Designing a Minibinder for a Bacteroides DUF3244 Domain

Two residues from the end of the target's chain sits a phenylalanine, a large greasy ring on an exposed edge strand, with small and polar neighbors on both sides. A binder that wants this site has to cover that ring and also satisfy the strand that carries it. The target is the DUF3244 domain-containing protein from Bacteroides, and the binder is a 94-residue minibinder. Every structure and every outcome below is a computer estimate drawn from predicted interfaces; nobody has measured any of it in the lab.

Target sequence: MKAAVKEKKGTPIKRSPRQQLAHAYLYNNVVSVNINRTIAVINVTITNESTGETVCSETYCNPTYFDIDLSSEDNGNYLIRIETENIFLQGSFSL

Starting design: EYLVRLRIKAKDALELMKKTFAIVKKVAKEEGIKVNVVVFVQRNEEEEPEEEGGEIYGFYTVSMRLPKKLVNKVINSLRNNYEVLSVEAIEEEQ

In silico complex, binder last:
Amino acid sequence: MKAAVKEKKGTPIKRSPRQQLAHAYLYNNVVSVNINRTIAVINVTITNESTGETVCSETYCNPTYFDIDLSSEDNGNYLIRIETENIFLQGSFSL
Amino acid sequence: EYLVRLRIKAKDALELMKKTFAIVKKVAKEEGIKVNVVVFVQRNEEEEPEEEGGEIYGFYTVSMRLPKKLVNKVINSLRNNYEVLSVEAIEEEQ
Repeated sequence: MKAAVKEKKGTPIKRSPRQQLAHAYLYNNVVSVNINRTIAVINVTITNESTGETVCSETYCNPTYFDIDLSSEDNGNYLIRIETENIFLQGSFSL
Repeated sequence: EYLVRLRIKAKDALELMKKTFAIVKKVAKEEGIKVNVVVFVQRNEEEEPEEEGGEIYGFYTVSMRLPKKLVNKVINSLRNNYEVLSVEAIEEEQ
């Protein structure tokens, strides 16, 4: 505790936003994904956990946002995987 | 709804994701609410894994959007199951 409090600018982990690659919304069986980093290529797969069936397999170039319409898919639990060269993000949701 | 982000120390991303999702569904059932929640888990690459008692632990960000009624119960349940290092909950418009 000193009067001349000087700290390095950008005290990252403590006050920085947790840099997660993506955020998603689920509304009316549409998964909407926002990409929070500049990424050249992202591979996305969605798998029905009950059947093991891949219901979406897409590659996106320079994405910032995309929708995946699952309105024709069965109710149940699903896994979404979002992969880049060096980041792997997994998600769970139900329809 | 609230955007909830937790930084959690855990051994396995998939197990953490599945456990978090199970917690959300259990809490939602207790509150009588159906939820349309996507639970994301991402490993924090900026932090080196830690070894404790022969186990390797990584640092993960868990994020989801939760109805207000579920936020505190989900967070508390996660604190009971994992070492939660930080929590943010931000109210969002839908």

The phenylalanine is the target's F93. In the starting model, the binder's strand 2 lines up beside the target's last strand, where the backbones of the binder's V39 and V41 hydrogen-bond with the target's S92 and Q90. Between them, the binder's F40 packs into a pocket lined by the target's H23, A24, I80, I82 and L89. The binder's helix 1 lies over the same edge, with M17 on L79, Q90, G91 and S92, and F21 on S92 and F93. On the other flank, the binder's Q42 and R65 reach the target's Q20, L21 and Y25. Each round below makes one or two swaps in the template, which is the best design so far.

What happens if the binder's strand 2 carries a longer greasy side chain, V41L, while strand 5 trades a charge for a thioether, E88M? V41 pairs through its backbone with the target's Q90; E88 has no lasting contact with the target. The pair is disfavored by the calculation, and the template stays. The model no longer settles on a trustworthy placement, so new contacts can't be read. Leucine's extra bulk may disturb the strand pairing, but E88M changes at the same time and the two can't be separated.

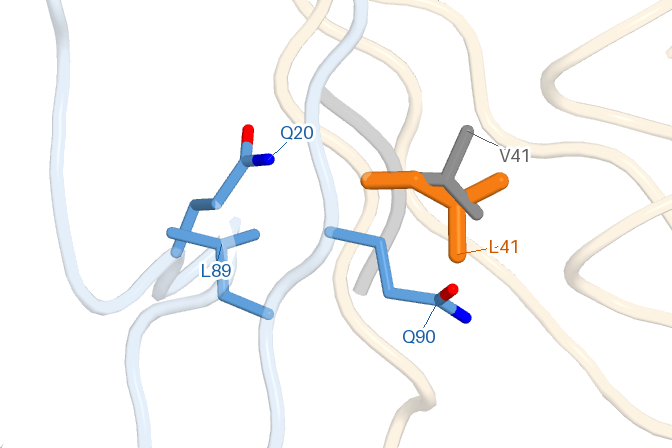
V41L laid onto the earlier design's pose, with the old side chain in gray, the new one in orange, and the target's Q20, L89 and Q90 in blue. Only one of the repeated predictions is pictured each time, with dashes for its possible hydrogen bonds; the text counts only contacts that most of the models share.

Can polar groups be added on the binder's strands 4 and 5, away from the main contacts? The swaps are F59Y and S86D, and neither F59 nor S86 holds any steady contact with the target. Together they are predicted to be neutral, so the template is kept. Y59 and D86 still find no lasting partner on the target, although the binder's pose shifts a little. The small effect fits positions that sit outside the interface.

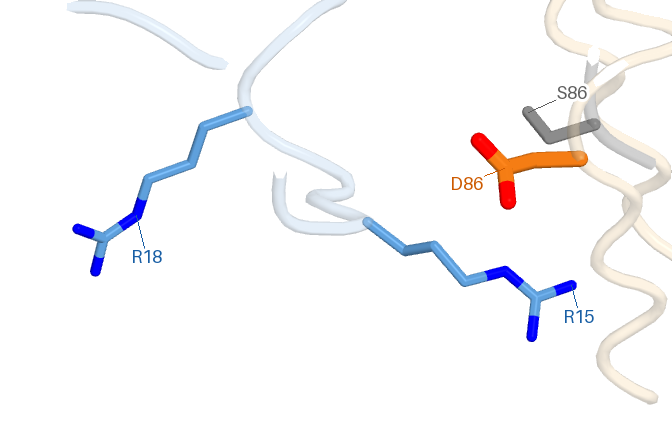
Close-up of S86D, with the target's R15 and R18.

Does a charge suit the upper part of the binder's helix 1? L14E replaces a leucine that only grazes the target's Q90. The swap is computed to be favorable, and L14E joins the template. E14 still just grazes Q90, but nearby the binder's K18 now forms a salt bridge with the target's E49, while M17 gives up its packing on L79. A likely reason is that a leucine with so little to cover gains nothing from being greasy, whereas a charged side chain is comfortable near water.

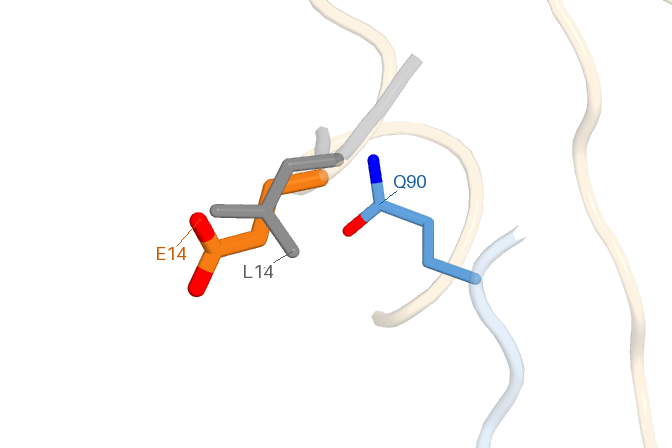
Close-up of L14E, with the target's Q90.

How much does the binder's helix 1 need a side chain at position 17? M17G removes it altogether; in the template, M17 packs on the target's Q90, G91 and S92. The predicted effect is strongly negative, and the template stands. No dependable pose comes back, so there are no new contacts to describe. Glycine offers no side chain to pack and also makes a helix more flexible, and either could contribute.

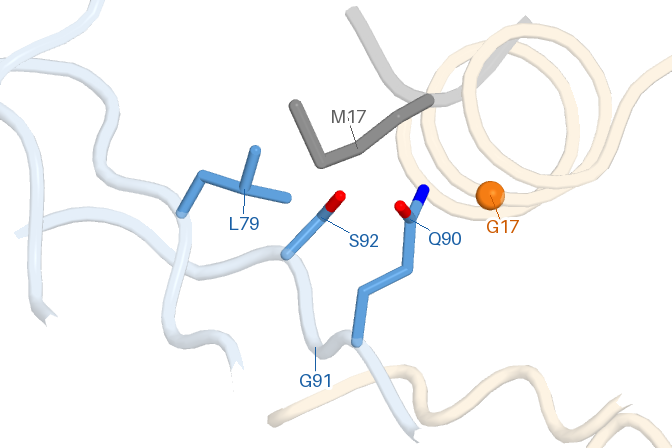
Close-up of M17G, with the target's L79, Q90, G91 and S92.

Can the binder's central strand take larger or more polar rings? F40Y adds a hydroxyl to the ring that fills the pocket of A22, H23, A24, I80, I82, L89, Q90 and G91 on the target, and V41W puts a very large side chain where the backbone pairs with the target's Q90. The modelled interaction gets much weaker, and neither swap is kept. The placement is again unreliable. A hydroxyl buried among greasy residues and a bulky indole in a paired strand are both plausible problems, but this round can't apportion the blame.

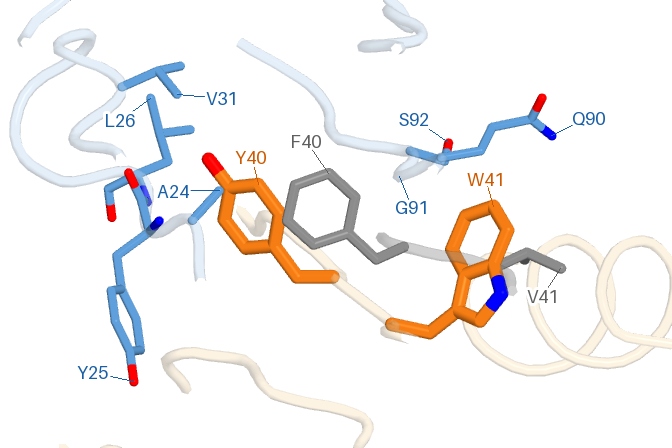
Close-up of F40Y and V41W, with the target's A24, Y25, L26, V31, Q90, G91 and S92.

Would a positive charge work at the end of the binder's strand 2? Q42R replaces a glutamine that packs on the target's Q20, I87 and L89 and whose side chain hydrogen-bonds to the backbone of L21. E46A, in the following loop, removes an acid that only brushes the target's P17. The pair is predicted to be highly deleterious, and the template is unchanged. The model gives no pose worth reading. Arginine is longer and charged, so it may not fit glutamine's mixed greasy and polar surroundings, though E46A could share the responsibility.

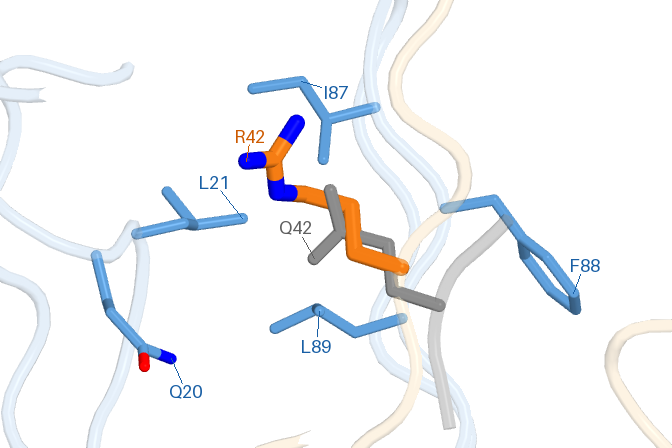
Close-up of Q42R, with the target's Q20, L21, I87, F88 and L89.

What if the binder's helix 1 keeps its positive charge but loses its ring? K18R changes the residue that forms a salt bridge with the target's E49, and F21A trims the phenylalanine that packs on S92, F93 and S94. This combination is disfavored by the calculation, so the template remains. R18 keeps the salt bridge and also packs on L79, and M17 regains contact with L79, yet A21 only touches S92 lightly. The lost cover over F93 is the likelier cause, since the charge contact survives.

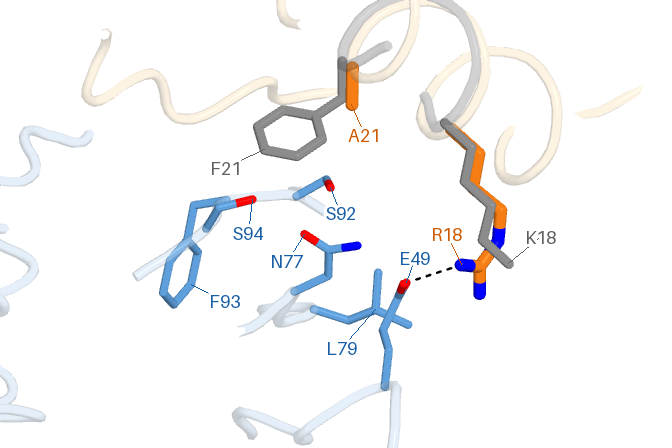
Close-up of F21A and K18R, with the target's E49, N77, L79, S92, F93 and S94.

Does the length of the acid matter at the binder's position 14? E14D shortens the side chain by one carbon but keeps its charge, at a place that grazes the target's Q90. The swap is predicted to be neutral, and E14 stays in the template. D14 makes the same light contact with Q90. With charge and contact both preserved, a small change in length seems to matter little here.

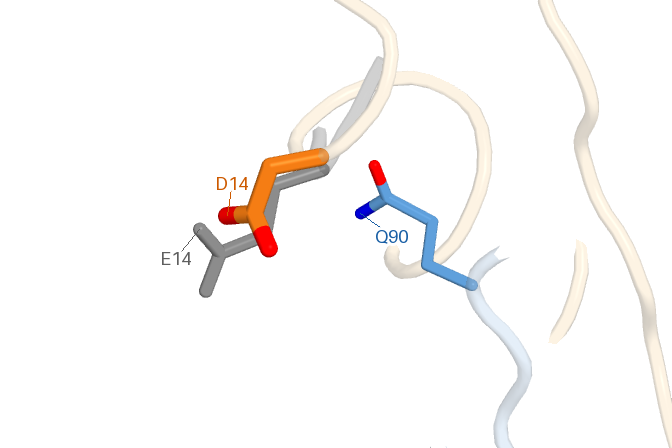
Close-up of E14D, with the target's Q90.

Could a polar ring replace a greasy one over the target's F93? F21H changes the helix 1 residue that packs on the target's S92, F93 and S94, and it comes with F59Y on strand 4, where F59 holds no lasting contact. The pair is computed to be favorable, and both swaps enter the template. H21 keeps all three packing contacts and adds hydrogen bonds to S92 and S94, while the binder's F40 loses its contact with A22. Histidine can both stack and hydrogen-bond, which suits a phenylalanine flanked by serines. Y59 still finds no steady partner, but no variant tests F21H by itself.

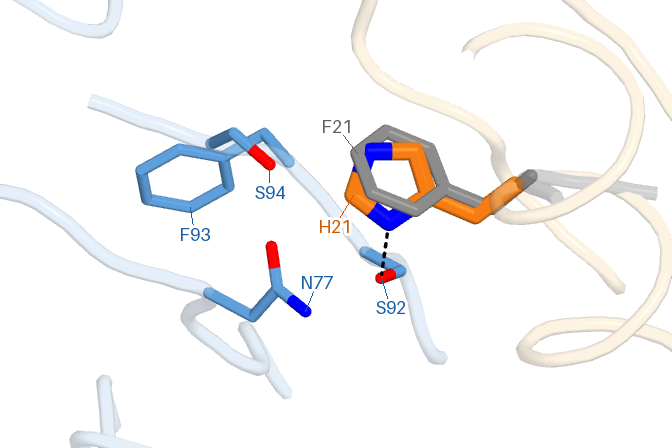
Close-up of F21H, with the target's N77, S92, F93 and S94.

Does the shape of a greasy side chain matter on the binder's strand 1? L3I moves a branch closer to the backbone in a residue that packs on the target's H23. The calculation finds no meaningful difference, so L3 is retained. I3 packs on H23 just as before. The two side chains are equal in size and similarly greasy, which fits the flat result.

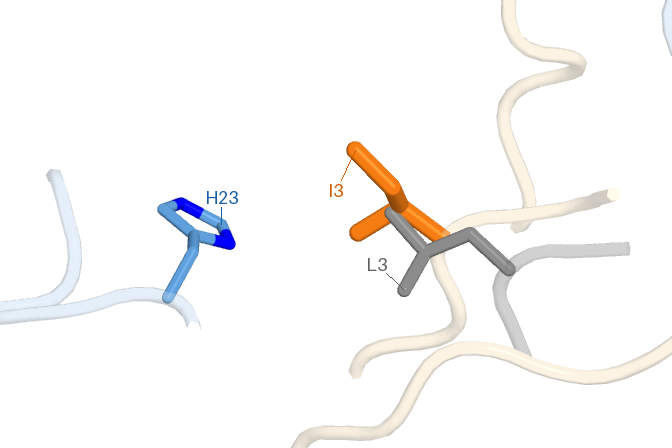
Close-up of L3I, with the target's H23.

Is the positive charge at the binder's position 5 useful? R5, on strand 1, lies lightly against the target's R18, and R5N replaces it with a shorter, neutral side chain. The predicted effect is close to nil, and the template keeps R5. N5 brushes the target's Q20 instead, and the binder's R65 gains a hydrogen bond to H23. Removing one of two like charges might have been expected to help, but the contact was slight to begin with.

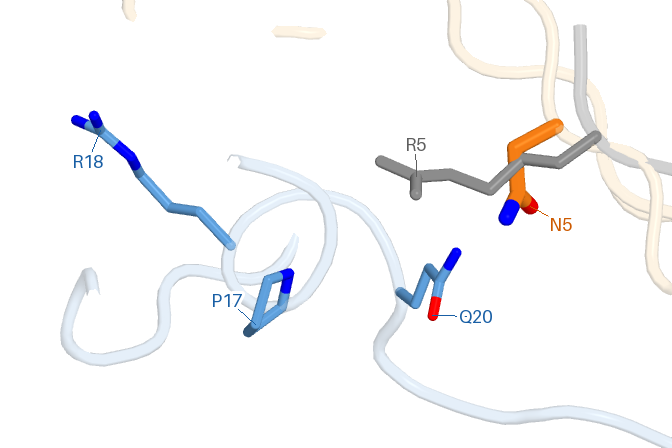
Close-up of R5N, with the target's P17, R18 and Q20.

How much greasy surface can the binder's edge give up? L3Q puts a polar side chain where leucine packs on the target's H23, and V37A trims a loop residue that lightly touches S92 and F93. Together they are predicted to be neutral, and neither is adopted. Q3 now only grazes H23, while A37 keeps the same light touch on S92 and F93. Both positions appear to lie at the margin of the interface, where small losses cost little.

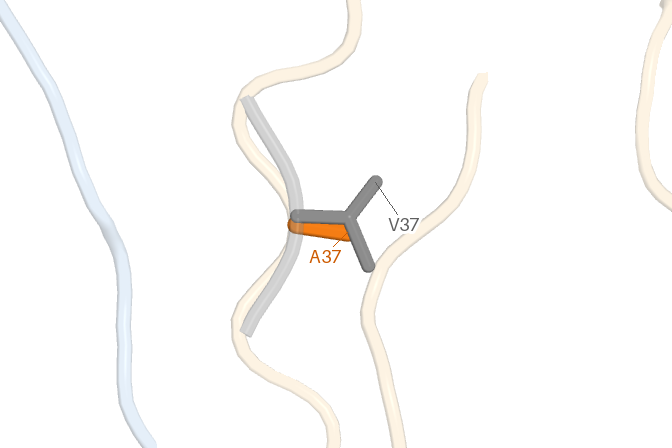
Close-up of V37A, with no target residue close enough to be drawn.

What does a small side chain do at the binder's position 17? M17A shortens the helix 1 residue that packs on the target's Q90, G91 and S92, and S86G accompanies it on strand 5, where S86 has no steady contact. The modelled interaction gets stronger, and both swaps join the template. A17 still packs on Q90 and G91. Around it, the binder's E14 now packs on L79 and Q90 and K18 packs on E49, while H21 loses its hydrogen bond to S94 and F40 its contact with Q90. Alanine may leave room for its neighbors to come closer while remaining at ease in a helix, as glycine is not. S86G could also contribute.

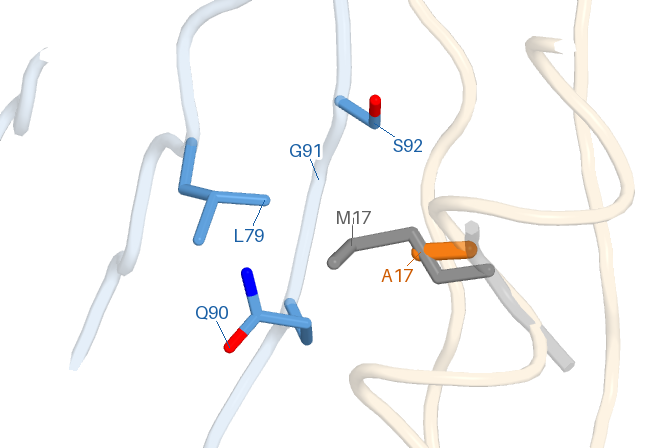
Close-up of M17A, with the target's L79, Q90, G91 and S92.

Can a larger side chain at the binder's position 37 claim more of the target? V37L extends the loop residue that lightly touches S92 and F93, and E92Q neutralizes an acid near the binder's tail that brushes the target's Y25. This pair is predicted to be deleterious, and the template holds. L37 reaches L26 and S94 as well, but only lightly, and Q92 loses its touch on Y25. Those contacts don't clearly explain the drop; the added greasy bulk simply finds no firm packing.

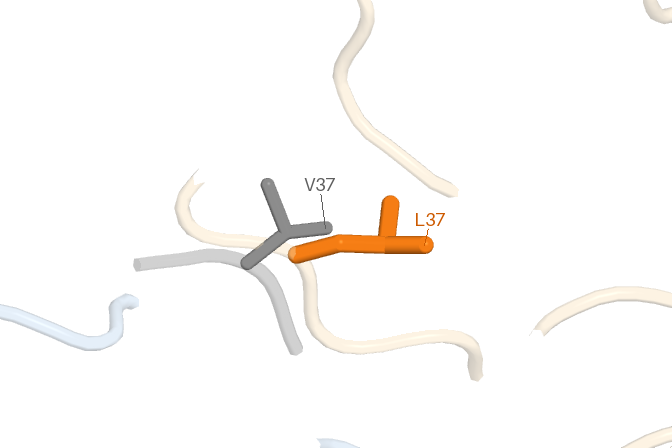
Close-up of V37L, with no target residue close enough to be drawn.

Does the binder's helix 1 need V24? This valine has no lasting contact with the target, and V24A trims it to a methyl group. The swap makes essentially no difference in the calculation, so V24 stays. A24 touches nothing on the target either, as expected for a residue outside the interface.

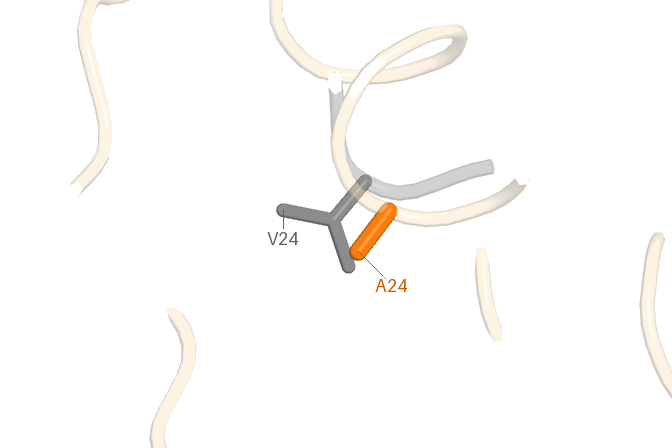
Close-up of V24A, with no target residue close enough to be drawn.

Can an aromatic ring on strand 1 go together with a smaller residue on strand 2? L3Y changes a binder residue that, in the current template, only grazes the target's H23, and V39A trims one whose backbone hydrogen-bonds with S92. The predicted effect is negative, and the template is unchanged. Y3 now packs on H23, and the binder's H21 and K25 both hydrogen-bond to S94. But the pose shifts, A39 only skims Q90, G91 and S92 without its backbone pairing, and E14 no longer packs on Q90. The lost strand pairing is a reasonable suspect, although the swaps are not tested apart.

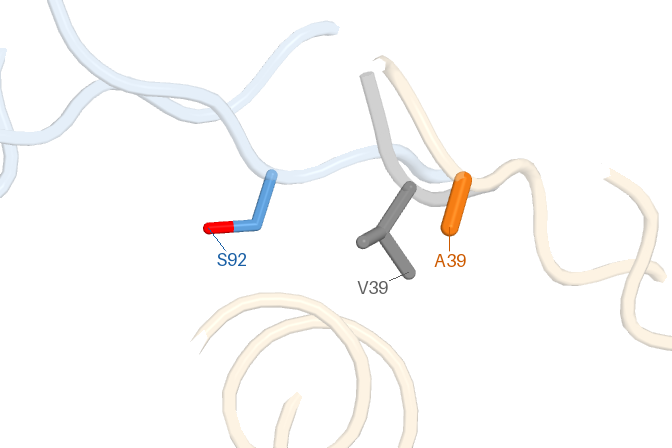
Close-up of V39A, with the target's S92.

Would a larger phenolic ring and a greasier strand end work together? H21Y replaces the histidine that hydrogen-bonds to the target's S92 and packs on S92, F93 and S94, and Q42L replaces the glutamine that packs on I87 and L89. The calculation comes out heavily against the pair, and the template stays. No reliable pose emerges. Tyrosine is bulkier than histidine, and leucine can't hydrogen-bond as glutamine can, but which change does the damage is unknown.

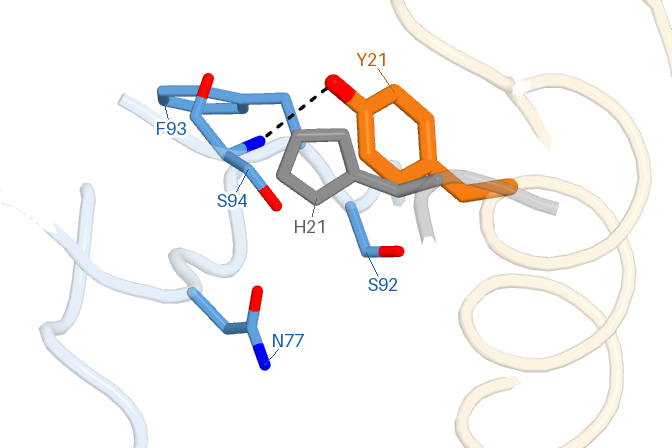
Close-up of H21Y, with the target's N77, S92, F93 and S94.

Is the hydrogen bond from the binder's position 21 essential? H21I removes it but keeps a greasy side chain over the target's S92, F93 and S94, while T61Q lengthens a strand 4 residue that has no steady contact. The pair is predicted to be neutral, and the template is not replaced. I21 packs on S92 and F93, and Q61 brushes R18, Q19 and Q20. Elsewhere on the binder, A13 packs on Q90, the backbone of A17 bonds to S92 and K25 bonds to S94, while K18 loses its salt bridge with E49 and Q42 its contact with I87. These gains and losses may roughly cancel.

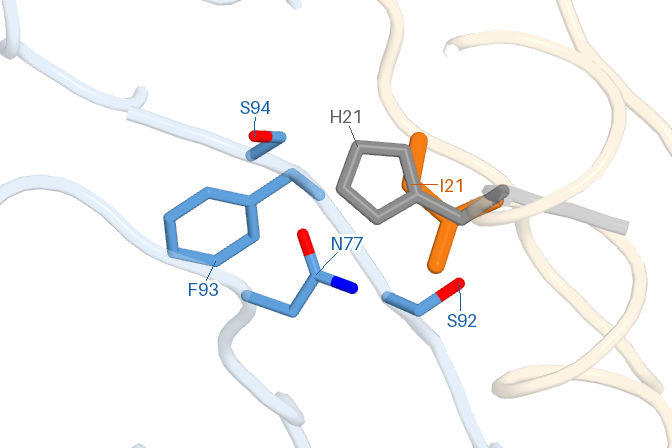
Close-up of H21I, with the target's N77, S92, F93 and S94.

The best design overall is therefore the template formed in the round of M17A and S86G. It carries L14E, M17A, F21H, F59Y and S86G, and its interaction is predicted to be far stronger than that of the starting design.

Final design: EYLVRLRIKAKDAEELAKKTHAIVKKVAKEEGIKVNVVVFVQRNEEEEPEEEGGEIYGYYTVSMRLPKKLVNKVINSLRNNYEVLGVEAIEEEQ

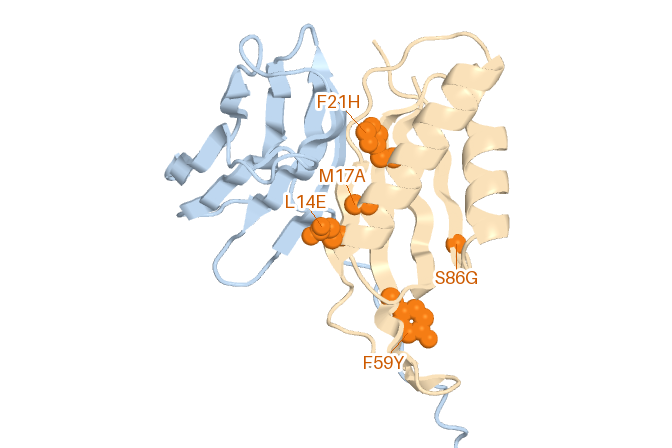
The whole final complex, with the target in pale blue, the binder in pale orange, and the side chains that differ from the start as orange spheres.

What does this target want from a binder? First, the predictions favor a strand laid along the target's S92 and Q90. V39 and V41 provide that pairing through their backbones, and every swap tried there, to alanine at 39 or to leucine or tryptophan at 41, comes with a weaker prediction, though always beside another change. Between them, F40 fills the greasy pocket, and the one swap that adds a hydroxyl there, again in company, fares badly. Q42 is best left as glutamine, since both rounds that replace it, with arginine or leucine, fall far behind.

Second, the predictions favor a helix fitted closely over the same edge. Position 17 wants a small side chain, but not glycine: alanine arrives in a favorable pair, and glycine alone is strongly unfavorable. Position 14 favors an acid, with glutamate and aspartate about equal. Position 18 wants a positive charge facing the target's E49. Position 21 needs enough side chain to cover F93. Histidine does this and adds hydrogen bonding, isoleucine appears to be tolerated, and alanine looks too small; tyrosine remains doubtful because its round also changes Q42.

Finally, the margins are forgiving. Position 3 accepts leucine, isoleucine and probably glutamine, and positions 5 and 24 tolerate their swaps. The main things to avoid are extra bulk in the paired strand, lost cover over F93, and greasy additions, such as leucine at 37, that find nothing firm to pack against.